The starting design was a 64-residue minibinder that laid two helices against its target, a methylated-DNA-[protein]-cysteine S-methyltransferase DNA binding domain-containing protein.

Target sequence: MKPFTERAVNIIADIPQGKVMTYGQIAELAGSPRAARQVVRILHSMSEKYKLPWHRVLNSKGEIGFRDEEQMMGQRLSLEAEGVHFIGNNRIELGKYQHHPESEWNTHTEVSIKQTENEGK

Starting binder sequence: QSKKPIKYLSRFYKNFIYLIAYNLSPKQITEILSKFYLYYAKKNPKKAKKLLKKFLKIIKKLKQ

This is the structural model for those sequences.
């Protein structure tokens, strides 16, 4: 697996329930800021294999990227079940729900505790 | 076997079923499937009933 793909898969897999990230955000953190389309391709090809929470990934406007009605509804219902509130047909308030894993990574001197998995900050 | 039970579903529905089975609790899954059924049933009730049955069967298999 390519390093970018592996990093993107790991970033997506770690998005907490009730939180979201954007395609561009994931691409940047995976090491290629302009590769948002490649993140879409990764989600399409690898979500089943790696059990990725692809419903937690939105566009930069906080909108569901699918135009197909059934796909849009499936993603919306999945996010709503996690407590995410939509402010329109397919849009959320990113400021409220966007996950920023880099803030935890930037404390990389915290070697003794795995705080990211147990919800314990 | 993923080929047989999922063959009649679009790639999206297959990924959707895996998503809810692996990432969400039974309560969340029940809520999603109920709302999905109600939404789709108005548009195509025969297809909605068929999809719900397939979703439940696949989810049971995935969760053992």
């Amino acid at each position: 697996m390519k390093p970018f793909t592996e990093r993107a898969v790991n970033i997506i897999a770690d998005i907490p329930q009730g939180k979201v990230m954007t395609y561009g955000q994931i691409a940047e953190l995976a090491g290629s800021p302009r590769a948002a389309r490649q993140v879409v391709r990764i989600l399409h090809s690898m979500s089943e294999k790696y059990k990725l929470p692809w419903h937690r990934v939105l566009n930069s406007k906080g909108e569901i990227g699918f135009r197909d009605e059934e796909q849009m509804m499936g993603q919306r219902l999945s996010l709503e079940a996690e407590g995410v509130h939509f402010i329109g047909n397919n849009r959320i308030e990113l400021g409220k729900y966007q996950h920023h894993p880099e803030s935890e990574w930037n404390t990389h001197t915290e070697v003794s505790i795995k705080q990211t998995e147990n919800e314990g900050k | 076997q993923s080929k047989k039970p999922i063959k009649y579903l679009s790639r999206f529905y297959k990924n959707f079923i895996y998503l809810i089975a692996y990432n969400l609790s039974p309560k969340q899954i029940t809520e999603i499937l109920s709302k999905f059924y109600l939404y789709y049933a108005k548009k195509n009730p025969k297809k909605a009933k068929k999809l719900l049955k397939k979703f439940l069967k696949i989810i049971k298999k995935l969760k053992q």

Every structure, gain, loss and tie described here was computed rather than measured. The binder's first helix ran from the target's Glu70 and Gln71, past Trp54 and His55, to Lys51 and Pro53. Its second followed the target helix spanning Glu69 to Glu82. Each candidate made one or more swaps in the baseline, the best binder up to that point.

The first candidate was p.Phe12Tyr + p.Asn23Ser + p.Gln28Glu. Phe12 had rested on target Glu70 and Gln71, while Asn23 and Gln28 both hydrogen-bonded to target Gln17. Predicted affinity decreased relative to the baseline. No reliable pose emerged, so the loss could not be traced to a particular contact.

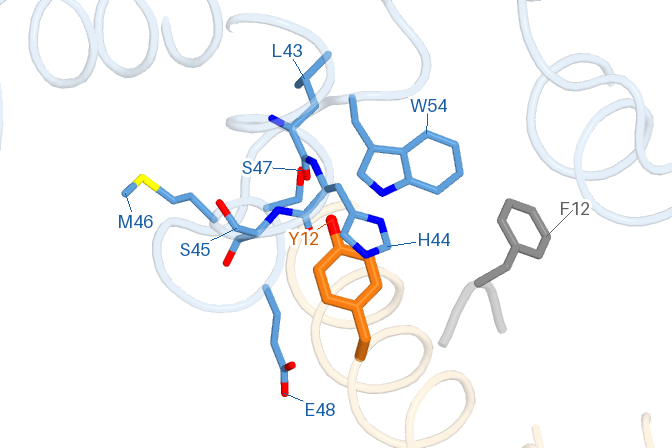
The p.Phe12Tyr swap overlaid on the earlier pose, with the old side chain gray, the new one orange, and target residues including His44, Glu48 and Trp54 blue. Throughout, dashed lines are the polar contacts of just the one model drawn; the text follows the consensus of the predictions, so the two can differ.

In p.Lys14Phe + p.Asn15Gln + p.Ile20Glu, the lysine had formed a salt bridge with target Glu48, and the other two residues had only grazed the target. Our model suggested that the set hindered recognition. The binder could not be placed with confidence, though removing a positive charge and adding a negative one may have suited this acidic surface poorly.

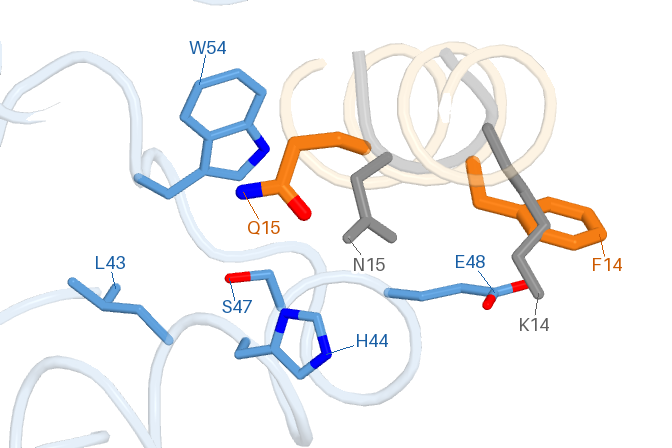
The p.Asn15Gln and p.Lys14Phe swaps on the earlier pose, near target His44, Glu48 and Trp54.

Next, p.Phe12Tyr + p.Phe16Thr + p.Leu19Met altered the first helix's hydrophobic face, where Phe12 met target Glu70 and Gln71, Phe16 covered target Gly74, and Leu19 lay on target Trp54 and His55. The computed call was that binding was down. The pose was uncertain, leaving lost packing as only a plausible cause.

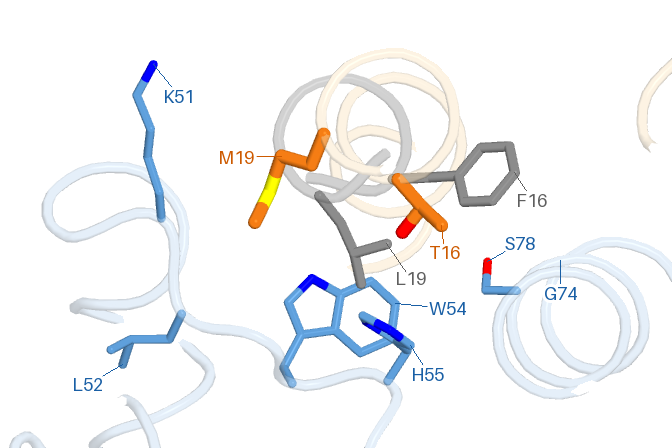
The p.Leu19Met and p.Phe16Thr swaps, with target Trp54, His55 and Gly74.

The single swap p.Asn15Lys replaced a residue that had brushed target Glu48 and Trp54. Predicted affinity increased, and Lys15 entered the baseline. It made only light contact with target His44 and Trp54, which did not explain the gain. An added positive charge near target Glu48 may have helped, since charges attract without touching.

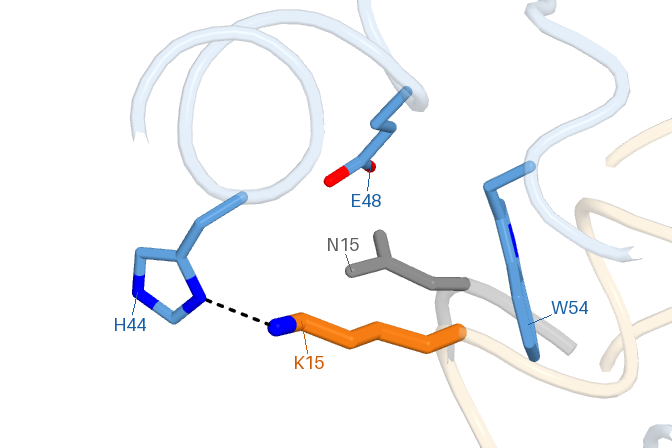
The p.Asn15Lys swap beside target His44, Glu48 and Trp54.

With p.Asn23Gln, a residue that had touched target Pro53 and made a backbone hydrogen bond with target Gln17 grew by one methylene. The model suggested that this impaired recognition. Gln23 hydrogen-bonded to the target's Arg56 and Lys51 backbone and lay against Pro53 and His55. However, binder Leu19 traded target Pro53 and His55 for Glu48, which binder Tyr18 lost. The new bonds perhaps failed to repay the disturbed packing.

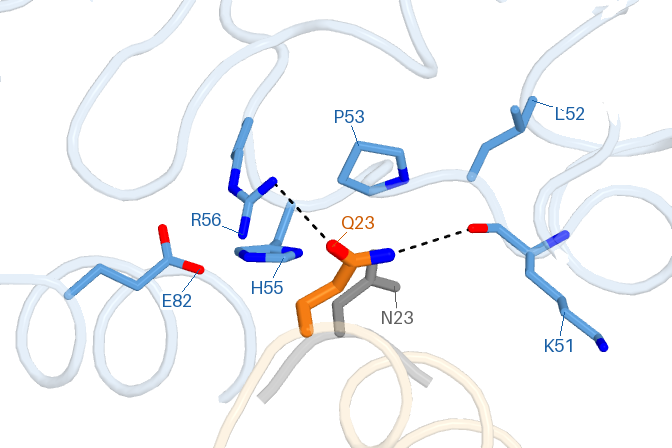
The p.Asn23Gln swap among target Lys51, Pro53, His55 and Arg56.

The candidate p.Lys14Leu + p.Asn23Gln + p.Leu24Arg joined that swap to changes at Lys14, by now only skimming target Glu48, and Leu24, a loop residue seated on target Ser78 and Glu82. The prediction put binding sharply down. Without a trustworthy pose, the effects of the three could not be separated.

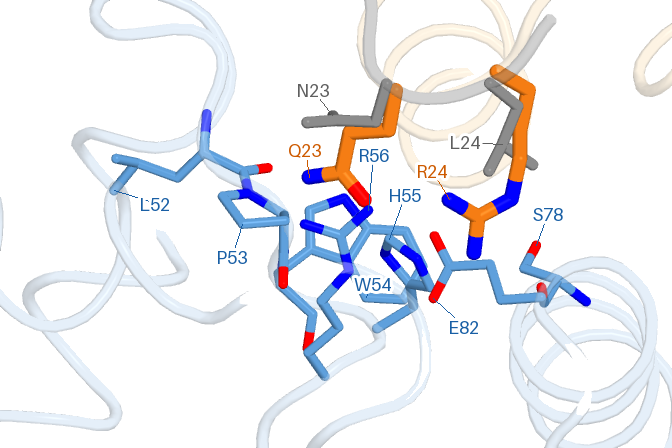
The p.Asn23Gln and p.Leu24Arg swaps on the earlier pose, near target His55, Ser78 and Glu82.

In p.Leu19Glu + p.Tyr22Thr + p.Asn23Ser, all three original residues had lain along the target loop from Lys51 to His55. Modelled affinity fell far below the baseline. No dependable pose resulted, but burying a carboxylate where leucine had met target Trp54 would probably be costly, because charged groups resist losing their water.

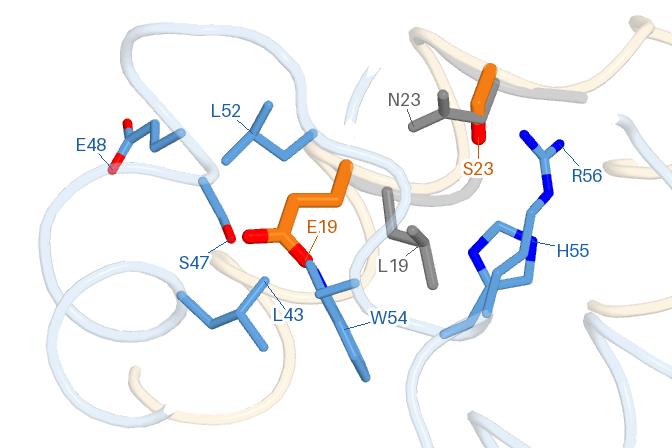
The p.Asn23Ser and p.Leu19Glu swaps on the earlier pose, near target Glu48, Trp54 and His55.

The swap p.Phe16Tyr added a hydroxyl to the ring covering target Gly74. Our model suggested that it weakened recognition. Tyr16 kept that contact and reached target Trp54, while binder Leu19 lost target Pro53. Glycine lets a ring lie close to a helix, and the hydroxyl may have fitted that close approach poorly.

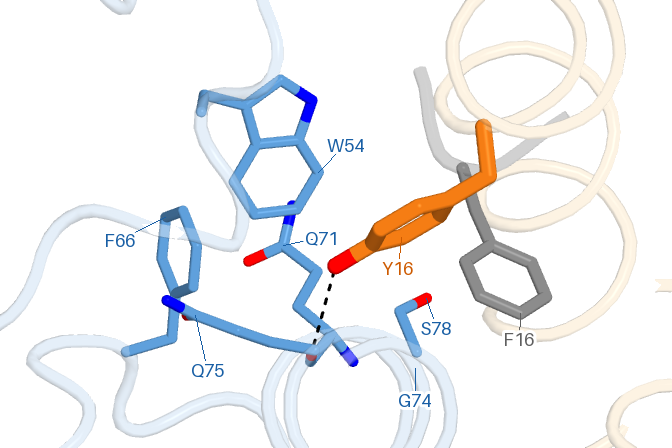
The p.Phe16Tyr swap with target Trp54, Gln71, Gly74 and Gln75.

Three aromatics changed in p.Tyr18His + p.Phe36Ile + p.Tyr39Asn. Tyr18 had leaned on target Glu48, Phe36 on target Met73 and Leu77, and Tyr39 on target Glu69 and Met73. The computed verdict was that binding was steeply down. The pose was unresolved, although shrinking side chains on both helices plausibly removed useful contact surface.

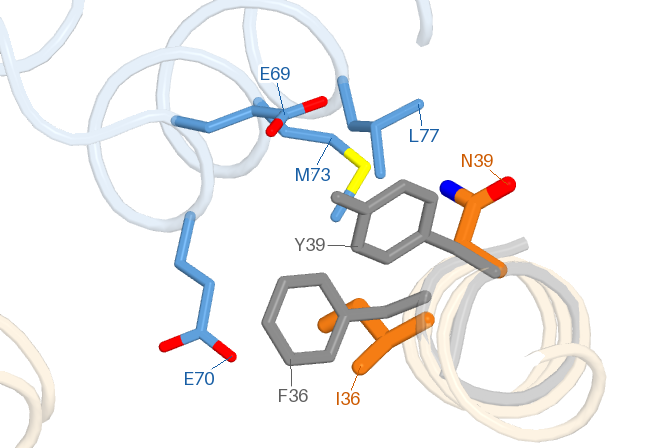
The p.Phe36Ile and p.Tyr39Asn swaps on the earlier pose, near target Glu69, Met73 and Leu77.

For p.Tyr8His + p.Leu24Ile + p.Lys35Gln, Tyr8 had lacked a steady partner, Leu24 had sat on target Ser78 and Glu82, and Lys35 had lain across target Leu77. Expected affinity decreased greatly. The model offered no firm placement, so contacts could not explain why such modest-looking swaps cost so much.

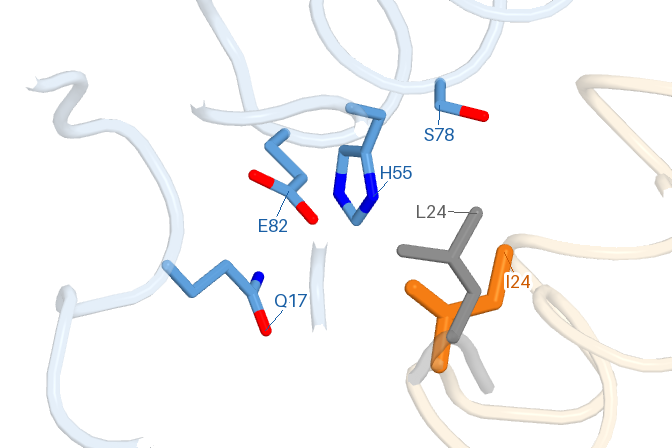
The p.Leu24Ile swap with target Gln17, His55, Ser78 and Glu82.

The swap p.Arg11Lys exchanged positive side chains at a position with no stable target contact. The model suggested essentially no effect on recognition, and Arg11 stayed. Lys11 found no steady partner either, which, with the unchanged charge, probably accounted for the tie.

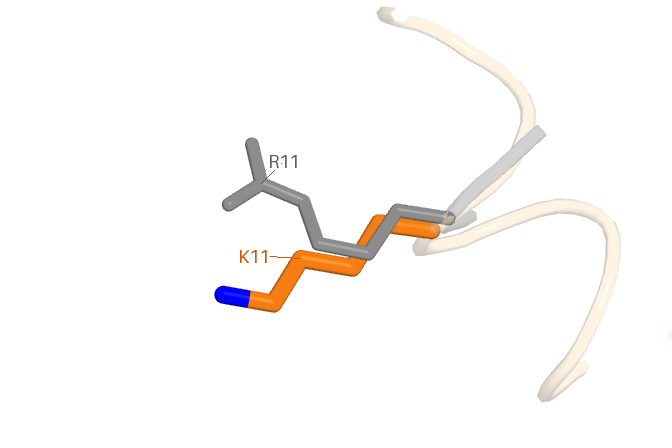
The p.Arg11Lys swap, with no target residue close enough to draw.

Then came p.Phe12Ile + p.Lys15Leu + p.Tyr22Asp. Phe12 had contacted target Glu70 and Gln71, Lys15 had grazed target His44 and Trp54, and Tyr22 had rested on target Lys51. Binding was called far down in the prediction. No convincing pose was found; the loss of two rings and the more negative charge were both possible causes.

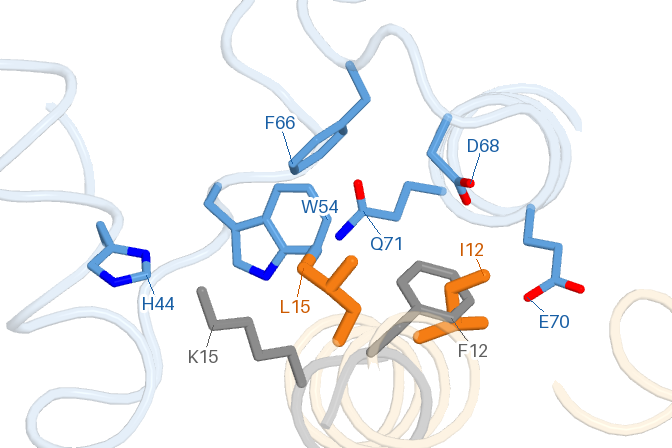
The p.Phe12Ile and p.Lys15Leu swaps near target His44, Trp54, Phe66 and Gln71.

In p.Lys14Arg + p.Glu31Asn + p.Tyr39Val, the first two residues had scarcely reached target Glu48 and Ala81, respectively, whereas Tyr39 had hydrogen-bonded to target Glu69 and covered target Met73. Predicted affinity dropped a long way, and the binding geometry was left uncertain. Valine and asparagine both favor helices only weakly, which may have contributed.

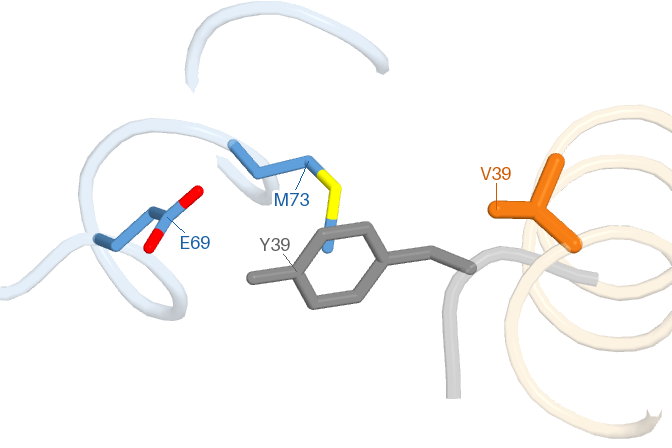
The p.Tyr39Val swap on the earlier pose, beside target Glu69 and Met73.

The candidate p.Tyr8Phe + p.Tyr13Arg + p.Phe16Tyr changed the unengaged Tyr8, the Tyr13 that hydrogen-bonded to target Glu70, and the ring over target Gly74. Our model suggested that it hindered recognition. The binder shifted: Phe8 met target Val40, Arg13 formed a salt bridge with target Asp68, and Tyr16 hydrogen-bonded to the target's Gln75 backbone. Meanwhile, Tyr18 lost target Glu48, and Leu19 lost target Pro53, as it had with Tyr16 alone. The new contacts apparently did not make up for the altered seating.

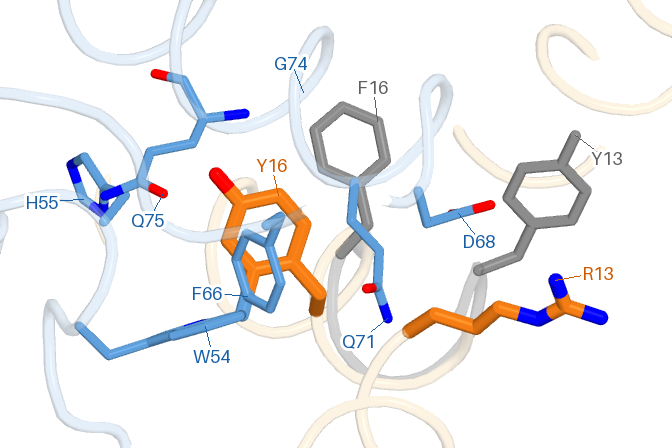
The p.Phe16Tyr and p.Tyr13Arg swaps with target Trp54, Asp68, Gly74 and Gln75.

Three tyrosines were replaced in p.Tyr13Gln + p.Tyr39Ala + p.Tyr40Thr. Tyr13 and Tyr40 had hydrogen-bonded to target Glu70, and Tyr39 to target Glu69. The computed call was that binding was sharply up, and all three swaps joined the baseline. Gln13 kept the bond to target Glu70, while Ala39 touched target Met73 and Thr40 only grazed it. Elsewhere, binder Phe12 gained target Trp54, Phe36 gained target Glu70, and Asn23 bonded to the target's Lys51 backbone. Removing crowded rings may have let the helices settle better, though no single swap could be credited.

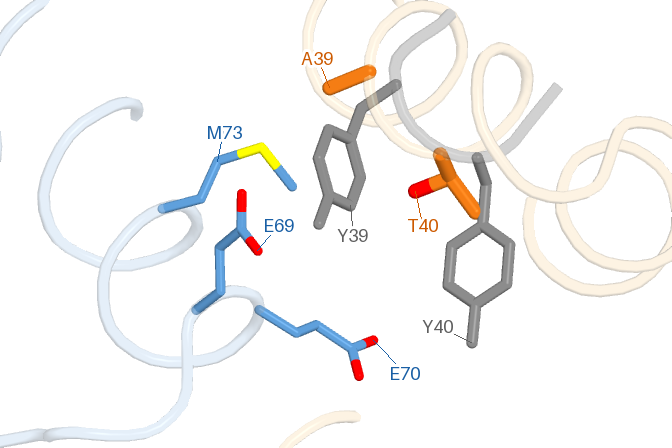
The p.Tyr39Ala and p.Tyr40Thr swaps beside target Glu69, Glu70 and Met73.

Near the binder's amino terminus, p.Ser2Thr changed a residue with no lasting target contact. Predicted affinity was about maintained, and the baseline kept Ser2. Thr2 likewise stayed out of the interface, the likely reason it mattered so little.

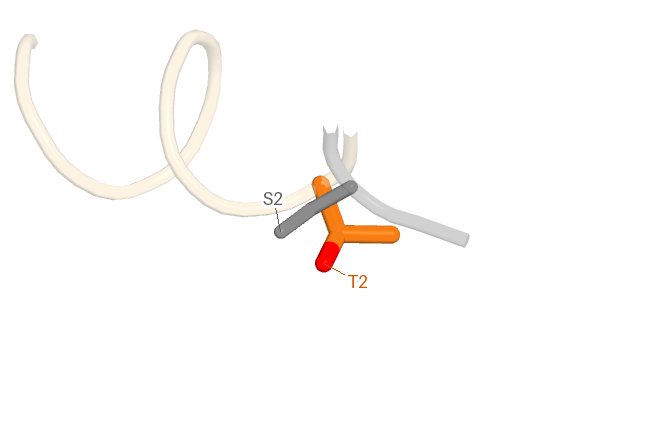
The p.Ser2Thr swap, with no target residue near enough to show.

In p.Asn23Gln + p.Leu24Phe + p.Ala39Phe, Asn23 had engaged target Lys51 and Pro53, Leu24 target Ser78 and Glu82, and Ala39 target Met73. The model suggested that the set enhanced recognition, and it became the baseline. Each position kept those partners, while Gln23 added target His55, Phe24 added target His55 and Ala81, and Phe39 added target Glu69. Broader packing seemingly outweighed losses such as binder Gln28's hydrogen bond to target Gln17. Gln23 had been unfavorable alone on an earlier baseline, so it may have depended on its new neighbors or simply been carried by them.

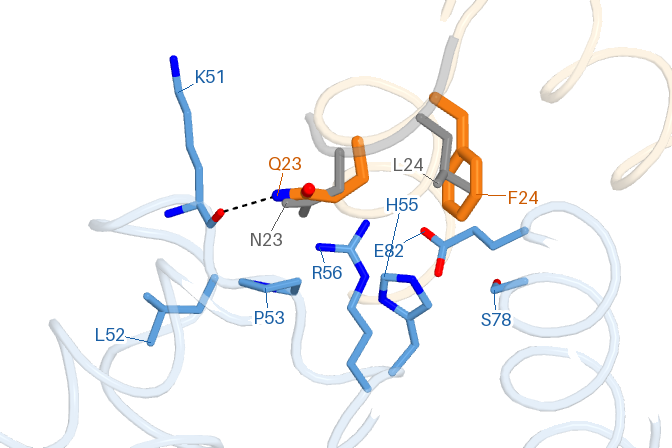
The p.Asn23Gln and p.Leu24Phe swaps among target Lys51, Pro53, His55, Ser78 and Glu82.

That candidate was the best overall, with a confidently modelled interface and predicted binding far better than the start. It carried p.Tyr13Gln + p.Asn15Lys + p.Asn23Gln + p.Leu24Phe + p.Tyr39Phe + p.Tyr40Thr.

Final binder sequence: QSKKPIKYLSRFQKKFIYLIAYQFSPKQITEILSKFYLFTAKKNPKKAKKLLKKFLKIIKKLKQ

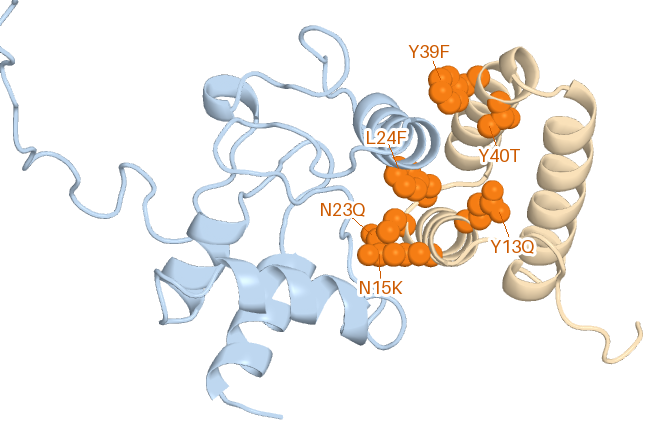
The whole final complex, with the target pale blue, the binder pale orange, and side chains that differ from the start as orange spheres.

Taken together, the predictions favored a broad hydrophobic face. On the binder's first helix, that meant Phe12 against target Trp54, Phe66 and Gln71, an unsubstituted Phe16 ring over target Gly74, and Leu19 on target Pro53, Trp54 and His55, flanked by Tyr18 and Tyr22. Phe24 in the loop, with Ile32, Phe36 and Phe39 on the second helix, covered the target helix from Glu69 to Glu82. Around this face, the favored binder had a positive Lys15, the only gain isolated by a single swap, and neutral amides at 13, 23 and 28, hydrogen-bonding to target Glu70 and the backbones of target Lys51 and Ala81.

The predictions argued against tyrosine at binder position 16 and against keeping the full tyrosine cluster at 13, 39 and 40. They also disfavored every candidate that introduced an acidic residue, though those swaps always came in company. Extra hydrogen bonds did not suffice when Leu19 slipped off target Pro53, so the predictions favored adding contacts while preserving that central packing.